A binder for the HPt domain-containing protein of Malikia granosa faced a mixed, mostly helical surface, with hydrophobic side chains lying beside polar and charged ones. Burying a greasy patch is generally favorable, but stripping water from a polar group costs energy unless a new partner repays it. All structures and binding effects described here were computed, and however plausible, none was measured.

Target sequence: MEGRAMLQQYLASPGPHSLDAAPSASRQPAGLDGLVMNIVHGVAVCGDENAYRRILHQFLERYRAGVAEWRSAPADRGLVLDLAHQLKSVASYLGLERLAATAHEVDDPDASLEQIELAWQRLQATMTEALAAIAAFLSPPPGDSPG

Starting minibinder, 74 residues: DEKERALREFERRILRFLRRRLERLSPSLLRAARKFIRRAVENHFDDPKGRRYDFEEFKHFMELILDDVEERSR

A model of the two together, with the target as the first chain:
């Protein structure tokens, strides 16, 4: 029943129906240093924080196991490009802005093989960063335990 | 107008792609999933950068949503 409640809360949220309620996501940090995790954006897309947390769990289940394999199989360019193609969109919707940016660099049809390999290294770094930020977000924050 | 028509066509493609998975859901979960899908498509079309994500990219986000719904329906 939790999945049904999540979807119903998403649909009942008044924010998604108002175009003027969009967050000020157009204000980006300078350069390519977007947020590791834009929680406000991700919660708005998913409808509420509980939904966002559940979708983040699904993100971890899909992607966490592959990081080490990706380093050990660099010759599989099809896998690299397919992963970048997936992450370009998924990371954007979940507010993983740095991950989305590096995924976009990998999924560049004009890039040389050398450029793609360097972008792949950056993508792996931002993925590791994102996975750590998600894990921290899903755990109770230390600041709630004084002492 | 043109945006509304494109949105409905895009939503229809997604529903067709997910048809077999959606058919396994209870009627109440199916209704909720379709509303969630509709909302996600609306957010996609409200993106100030326009409609630069293609269907293949967007479907992966939908798969995460369906994974959650299916897991909770068990």
């Amino acid at each position: 029943m939790e999945g049904r409640a999540m979807l119903q809360q998403y649909l009942a949220s008044p924010g998604p129906h108002s175009l003027d309620a969009a967050p000020s996501a157009s204000r980006q940090p300078a350069g390519l240093d977007g947020l590791v995790m834009n929680i406000v954006h991700g919660v708005a897309v998913c409808g509420d924080e509980n939904a966002y947390r559940r979708i983040l769990h699904q993100f971890l289940e899909r992607y966490r196991a592959g990081v080490a394999e990706w380093r050990s199989a660099p010759a599989d360019r099809g896998l690299v490009l397919d992963l970048a193609h997936q992450l370009k969109s998924v990371a954007s919707y979940l507010g993983l802005e740095r991950l989305a940016a590096t995924a976009h660099e990998v999924d560049d049809p004009d890039a040389s093989l050398e450029q793609i390999e360097l972008a792949w290294q950056r993508l792996q770094a931002t993925m590791t960063e994102a996975l750590a930020a998600i894990a921290a977000f899903l755990s109770p924050p230390p600041g709630d335990s004084p002492g | 107008d043109e945006k509304e028509r494109a949105l409905r066509e895009f939503e229809r493609r997604i529903l067709r792609f997910l048809r077999r998975r959606l058919e396994r859901l209870s009627p109440s979960l199916l209704r909720a999933a379709r509303k969630f899908i509709r909302r996600a498509v609306e957010n996609h079309f409200d993106d100030p950068k326009g409609r630069r994500y293609d269907f293949e990219e967007f479907k992966h986000f939908m798969e995460l949503i369906l994974d959650d719904v299916e897991e909770r329906s068990r």

The starting design, which served as the first lead, bound mainly through its third helix and the loop before it. Each step was made on the current lead and compared with it.

Step 1 changed the binder's Phe36→Leu, Phe58→Trp and His60→Phe, which had touched the target's Cys46, Tyr93 and Gln86, respectively. The combination scored below the starting design and was dropped. Each replacement kept its partner, and the tryptophan added a hydrogen bond to Tyr93, but the binder shifted. The new shapes may have fitted less well overall.

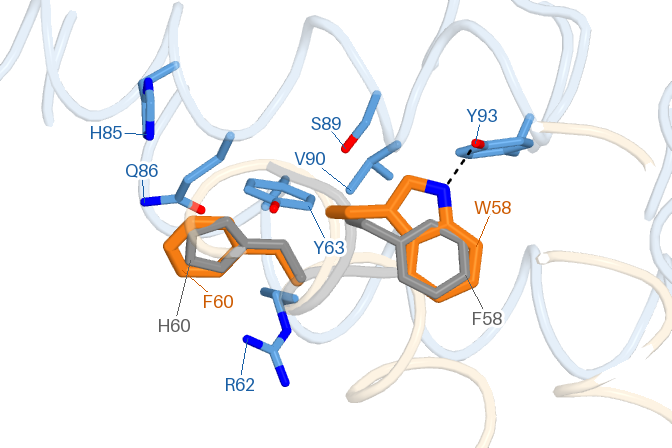
His60→Phe and Phe58→Trp near the target's Gln86 and Tyr93, with old side chains in gray, new ones in orange and target residues in blue. The close-ups each come from a single predicted structure, whose polar contacts are dashed; only those that persist from model to model count as bonds in the text.

Step 2 made Arg34→Ile and Glu42→Arg in the binder's second helix, where neither original residue had a stable contact. The result was a predicted gain, and this design became the current lead. The binder moved and Ile34 settled against the target's Tyr10, while Arg42 found no lasting partner. Covering an aromatic ring with a branched hydrocarbon plausibly helped, though the two changes were not separated.

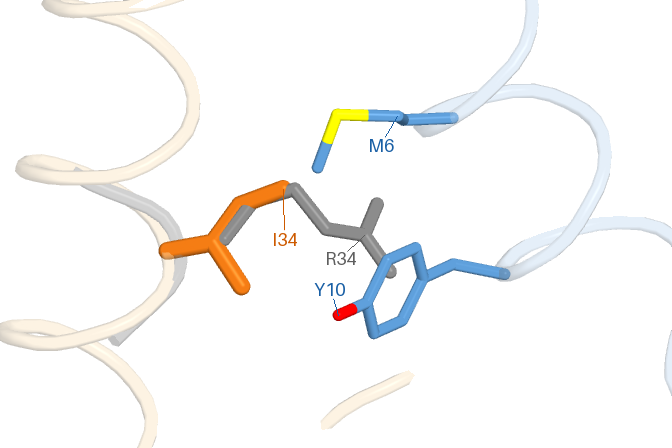
Arg34→Ile near the target's Met6 and Tyr10, with the old binder laid onto the new pose.

In step 3, Arg52→Lys altered a binder loop residue with no regular partner, and His60→Asn one that rested on the target's Gln86. The pair was predicted to bind more weakly and was discarded. Lys52 stayed free and Asn60 still met Gln86, but the binder's Tyr53 lost its packing and backbone hydrogen bond with the target's Lys88. The cost may therefore have been indirect.

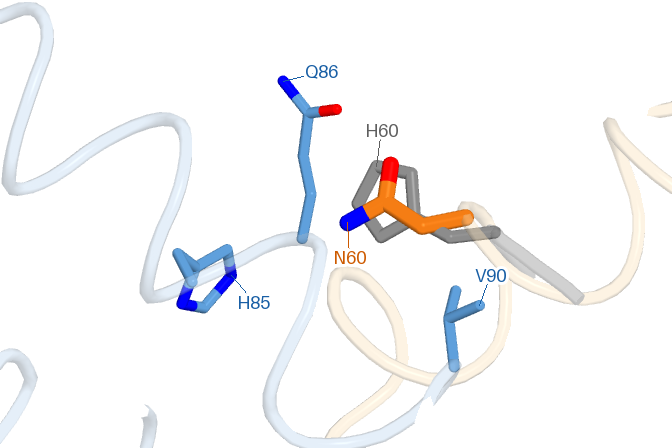
His60→Asn beside the target's His85, Gln86 and Val90.

Step 4 combined Leu15→Phe, Arg38→Ile and Tyr53→Lys. The binder's Leu15 had grazed the target's Leu7, Tyr10 and Leu11, and Arg38 had grazed Tyr10. Tyr53 had lain against the target's Lys88, Ser89, Ser92, Tyr93 and His104, hydrogen bonding to Ser92 and the Lys88 backbone. A large predicted loss followed, so the lead stood. In a shifted pose, Phe15 and Ile38 packed on the residues their predecessors had grazed, but Lys53 held nothing. A flexible cation probably could not replace a broad ring tipped with a hydroxyl.

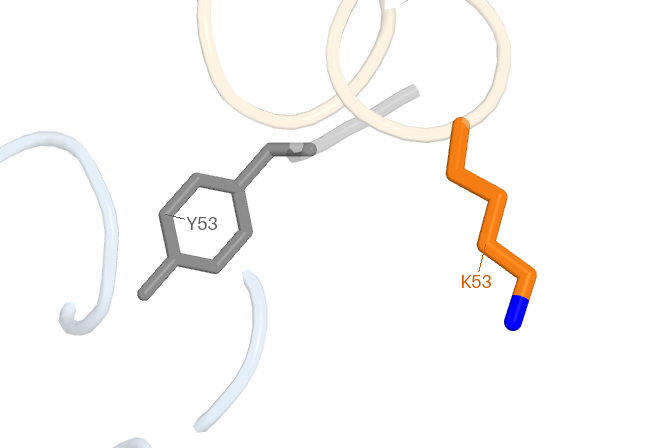
Tyr53→Lys, with the old binder laid onto the new pose and no target residue near enough to draw.

Step 5 introduced Leu64→Tyr and Asp68→Phe. The binder's Leu64 had nestled among the target's Ile55, Gln58, Phe59 and Arg62, while Asp68 had touched Ile55 and formed a salt bridge with Arg54. This variant scored far below the current lead and was set aside. Both rings found contacts, with Tyr64 hydrogen bonding to the target's Phe59 backbone, but the pose moved and the salt bridge vanished. Extra bulk seemingly made a poor substitute for matched size and charge.

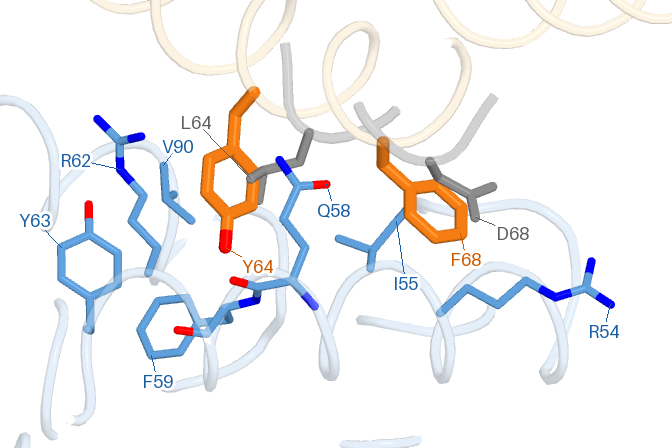
Leu64→Tyr and Asp68→Phe among the target's Arg54, Ile55, Gln58, Phe59 and Arg62.

Step 6 exchanged acids through Glu23→Asp and Asp67→Glu. The binder's Glu23 had brushed the target's Arg4 and Leu7, and Asp67 had touched Gln58 and paired with Arg62. Together the changes were expected to hurt, and neither was kept. Asp23 gained a salt bridge to Arg4 and Glu67 retained its partners. However, the binder's Tyr53 lost its hydrogen bond to the target's Ser92, and its Asn43 lost one to the target's Val45 backbone, perhaps outweighing the new ion pair.

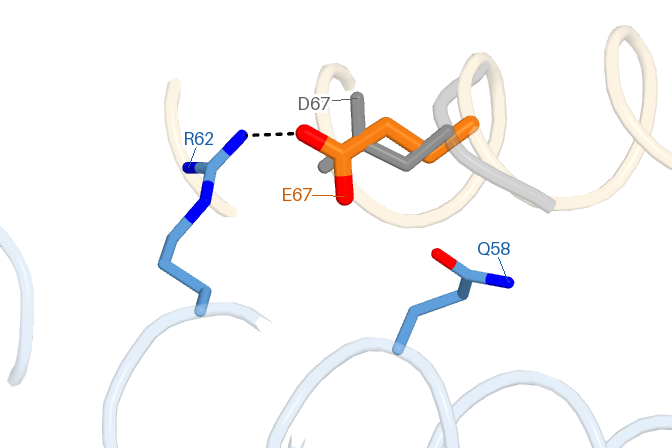
Asp67→Glu beside the target's Gln58 and Arg62.

Step 7 made Leu30→Phe and Glu57→His. The binder's Leu30 had touched the target's Gly3, while Glu57, despite lying near the like-charged Asp107, had formed a salt bridge with Lys88 and a backbone hydrogen bond with Ser89. Weaker binding was predicted, leaving the lead unchanged. The pose shifted and Phe30 reached the target's Met6, Leu7 and Tyr10, but His57 merely leaned on Ser89. Losing the acid opposite Lys88 was a likely cost.

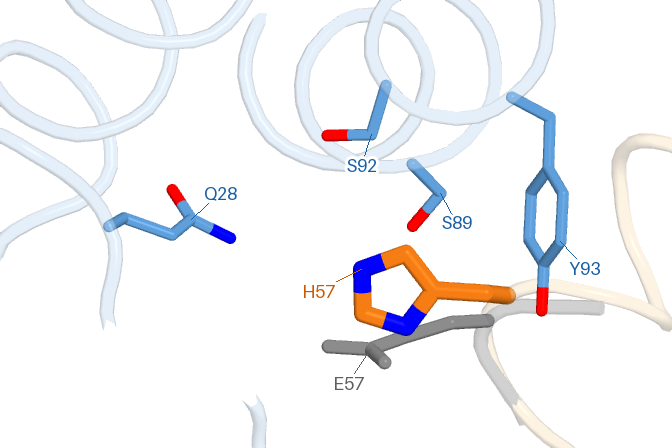
Glu57→His near the target's Ser89, Ser92 and Tyr93, with the old binder laid onto the new pose.

In step 8 the binder received Glu11→Ala, at a position without a settled contact, and Asp67→Gln, at the acid facing the target's Gln58 and Arg62. The design scored below the current lead and went no further. Ala11 remained unengaged, and Gln67 touched Gln58 but could not form the salt bridge. That may have contributed, although keeping the charge had not been enough in step 6, and both variants lost the bond from the binder's Asn43 to the target's Val45.

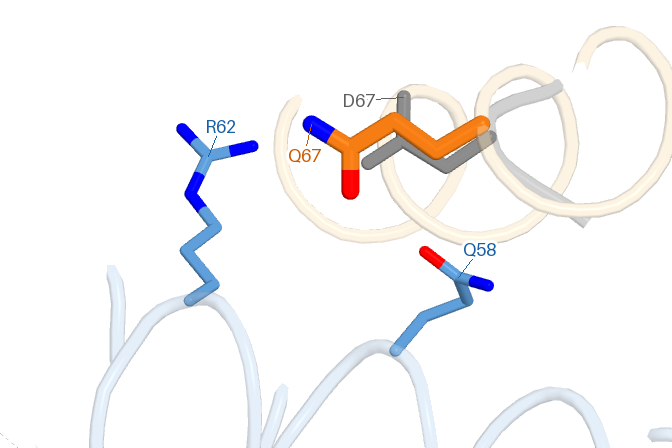
Asp67→Gln next to the target's Gln58 and Arg62.

Step 9 tried Arg39→Lys and Glu71→Gln, binder residues that had respectively touched the target's Gly47 and hydrogen bonded to its Gln58. These changes brought a predicted loss and were abandoned. Gln71 kept its bond, and Lys39 reached the target's Val45 and the Ala44 backbone. Yet the binder moved, and its Asn43 and Tyr53 each lost a bond to the target's backbone, suggesting that even conservative changes could disturb the fit.

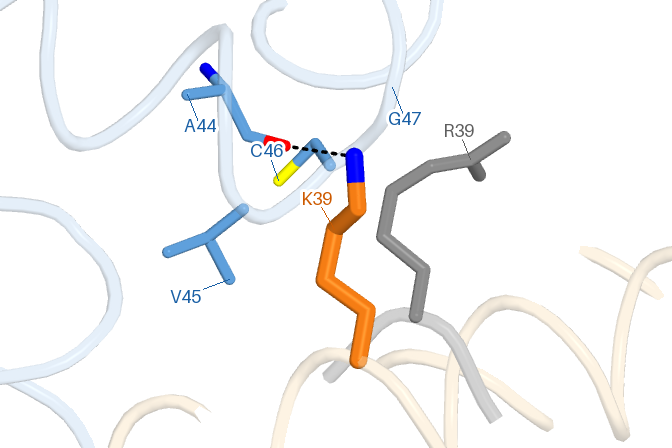
Arg39→Lys beside the target's Ala44, Val45, Cys46 and Gly47.

Step 10 brought Arg19→Asn, Leu22→Val and Ile34→Tyr. The first two binder residues had rested on the target's Leu7, and the third on Tyr10. The set was expected to hurt and was not retained. In the altered pose, Asn19 met the target's Arg4, Val22 met Gly3, and Tyr34 covered Tyr10 and Leu11. Both shortened side chains had left Leu7, possibly giving up useful hydrophobic burial.

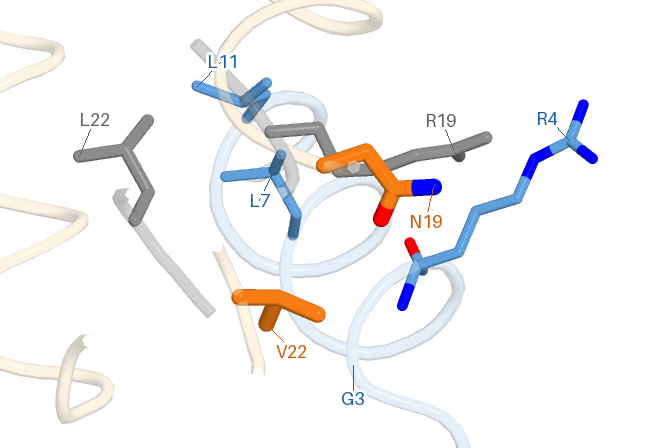
Arg19→Asn and Leu22→Val near the target's Gly3, Arg4, Leu7 and Leu11.

Step 11 paired His60→Ser with Ile65→Lys. The binder's His60 had lain on the target's Gln86, while Ile65 had only skimmed Ile55. The variant was predicted to bind far more weakly and was rejected. No reliable pose emerged, so contacts could not explain the result. A charge near hydrophobic surface, or the loss of the histidine ring, might have been responsible.

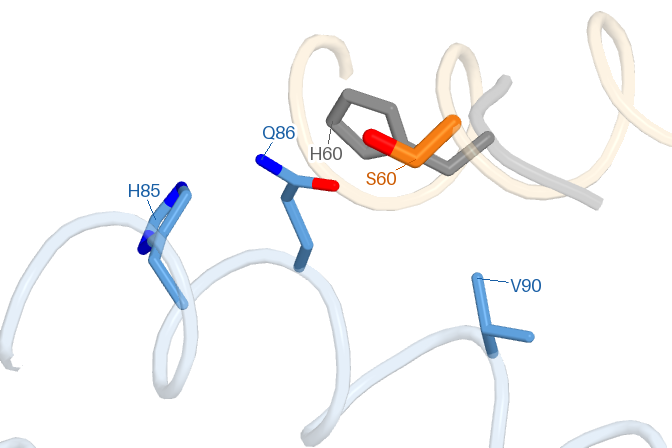
His60→Ser near the target's His85, Gln86 and Val90.

Step 12 made Arg38→Ile, Lys49→Glu and Gly50→Leu. The binder's Arg38 had lightly touched the target's Tyr10, and the two loop residues had no consistent partners. This design was predicted to bind more tightly and became the current lead. Ile38 packed against the target's Leu7 and Tyr10, Leu50 covered Ser92 and Tyr93, and Glu49 just reached Arg27 and Pro29. As the pose adjusted, the binder's Leu15 closed onto the target's Leu7 and Gln8, and its Glu11 onto Leu11. Added hydrophobic burial was a likely reason, though no single change could be credited. Ile38 had also appeared in step 4, a reminder that a group's outcome need not describe each member.

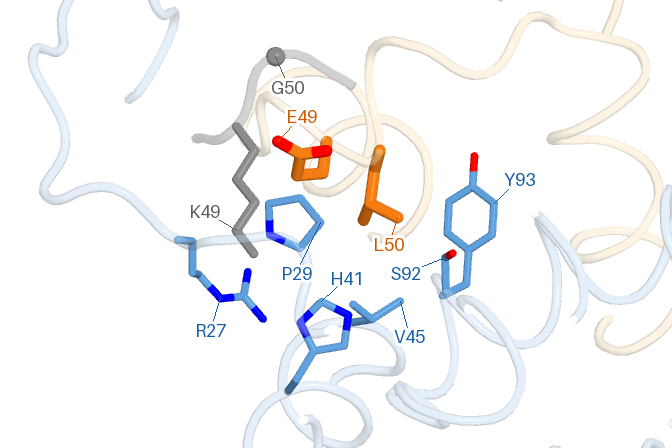
Gly50→Leu and Lys49→Glu near the target's Arg27, Pro29, Ser92 and Tyr93, with the old binder laid onto the new pose.

Step 13 tested Lys35→Arg and Arg72→Leu. The binder's Lys35 had brushed the target's Met6, and Arg72 had lain against the similarly charged Arg54. The variant scored about level with the current lead, which was retained. Each replacement only grazed the same partner. Any relief from repulsion may have been offset by lost packing.

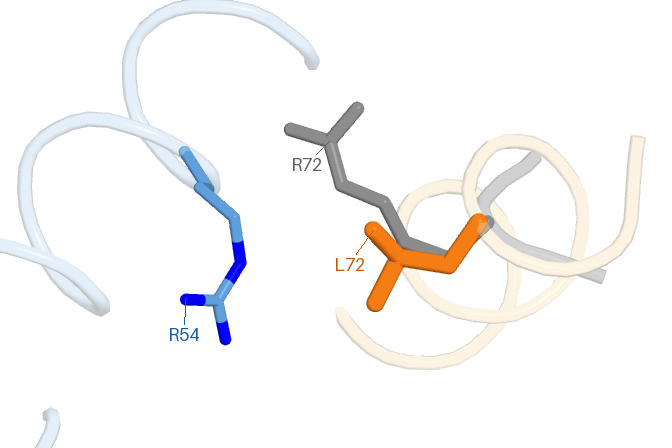
Arg72→Leu beside the target's Arg54.

Step 14 combined Arg39→Ala with Tyr53→Lys. The binder's Arg39 had touched the target's Gly47, and Tyr53 filled its site between Lys88 and His104, now hydrogen bonding to His104 as well. The pair scored far below the current lead and was dropped. Ala39 had no stable partner, and Lys53 touched only the target's Tyr93. Loss of the tyrosine's network again seemed the likelier cause.

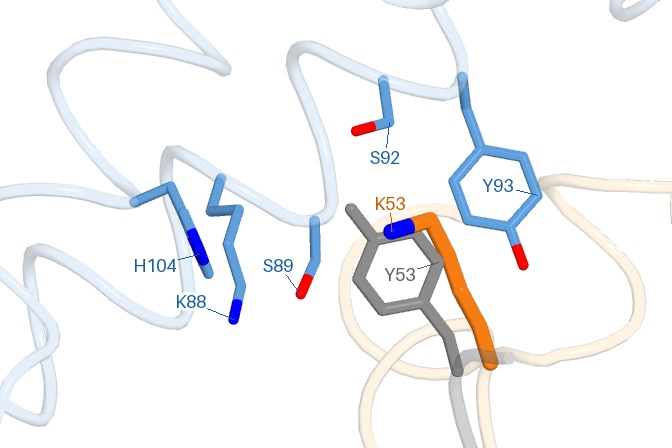
Tyr53→Lys among the target's Lys88, Ser89, Ser92, Tyr93 and His104.

In step 15, Tyr53→Lys at that same site accompanied Glu63→Asp, which shortened a binder acid paired with the target's Arg62. The predicted loss was large, and the lead stayed. The binder could not be placed with confidence. A shorter reach to Arg62 might have added to the cost of removing the ring.

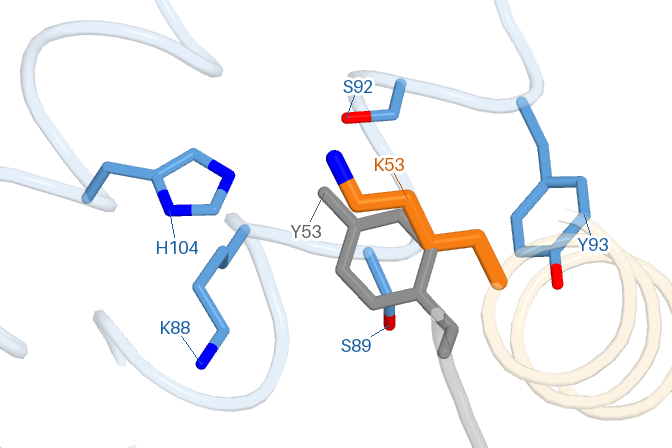
Tyr53→Lys near the target's Lys88, Ser92 and His104, with the variant laid onto the earlier design's pose.

Step 16 joined Leu15→Phe and Asp46→Ala to Tyr53→Lys. Besides the tyrosine's contacts, the binder's Leu15 had packed on the target's Arg4, Leu7 and Gln8, and Asp46 had skimmed His17 and Leu19. These changes were expected to hurt greatly and were discarded. No dependable pose was found. Because Phe15 had appeared only alongside Lys53, its own effect remained unknown.

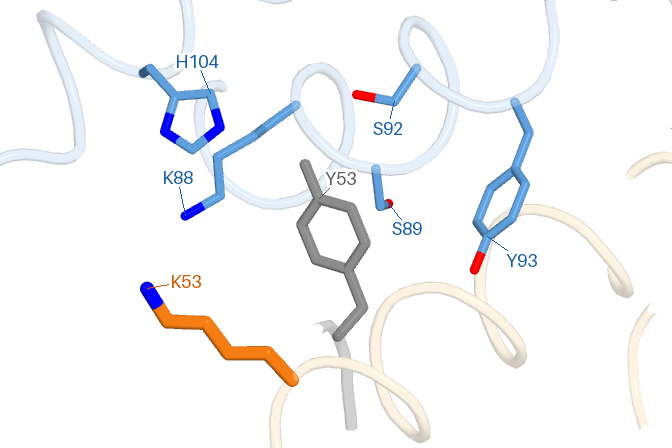
Tyr53→Lys beside the target's Lys88, Ser89, Ser92, Tyr93 and His104.

Step 17 made Arg39→Ile and Asn43→Leu. The binder's Arg39 had rested on the target's Gly47, while Asn43 had touched Val45 and hydrogen bonded to the backbone of Ala44 and Val45. Much weaker binding was predicted, so neither change was carried forward. Ile39 lost contact, Leu43 kept only the packing on Val45, and the binder's Glu11 and Leu15 lost packing as the pose moved. Exposed backbone probably needed a polar partner, which leucine could not supply.

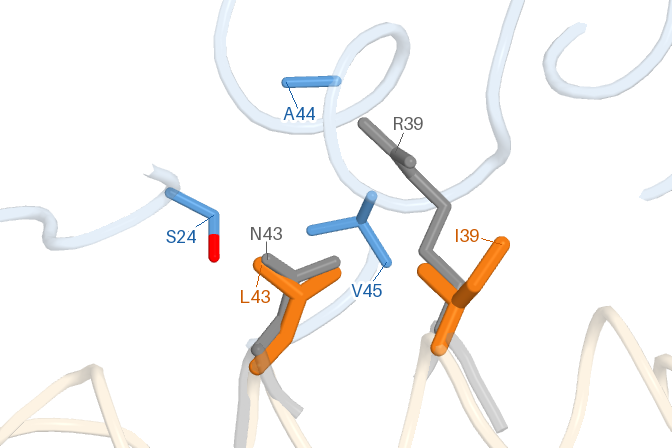
Asn43→Leu and Arg39→Ile near the target's Ala44 and Val45, with the old binder laid onto the new pose.

Step 18 coupled Arg16→Glu, at a binder position lacking a persistent contact, with Tyr53→Lys, at the ring held by the target's Lys88, Ser92 and His104. It gave a large predicted loss and was not kept. The pose was too uncertain to interpret. Lys53 was never tested alone, but its poor showing with every set of companions pointed strongly to the tyrosine's importance.

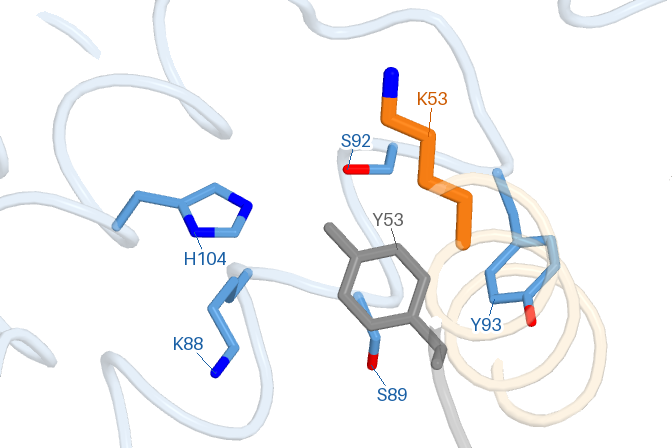
Tyr53→Lys near the target's Lys88, Ser92, Tyr93 and His104, with the variant laid onto the earlier design's pose.

The best design was therefore that of step 12, carrying Arg34→Ile, Arg38→Ile, Glu42→Arg, Lys49→Glu and Gly50→Leu. It scored far above the start, with a confidently predicted interface in which the binder's Arg42 now hydrogen bonded to the target's Tyr10.

Final sequence: DEKERALREFERRILRFLRRRLERLSPSLLRAAIKFIIRAVRNHFDDPELRRYDFEEFKHFMELILDDVEERSR

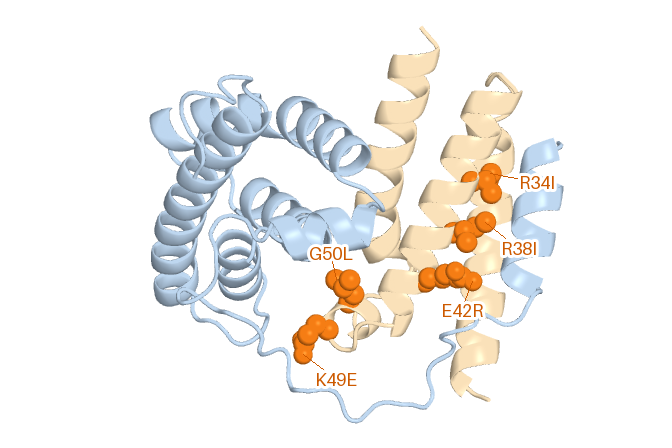
The whole final complex, with the target in pale blue, the binder in pale orange and side chains differing from the start as orange spheres.

The predictions favored a binder with tyrosine at position 53, packing and hydrogen bonding among the target's Lys88, Ser92 and His104, and asparagine at 43 to meet the Ala44 and Val45 backbone. They favored aliphatic side chains at binder positions 34 and 38 over the target's Met6, Leu7 and Tyr10, and at 50 over Ser92 and Tyr93. The hydrophobic center retained the binder's Phe58 and Phe61 against the target's Tyr93, and Leu64 against Ile55 and Phe59. Around it, binder acids at 57, 63, 67 and 68 answered the target's Lys88, Arg62 and Arg54.

Although the changes were always tested in groups, the predictions argued against lysine at binder position 53, large rings at 64 and 68, hydrophobic replacements at 39 and 43, and serine at 60 together with lysine at 65. They favored adding hydrophobic cover from underused positions while preserving the existing polar network.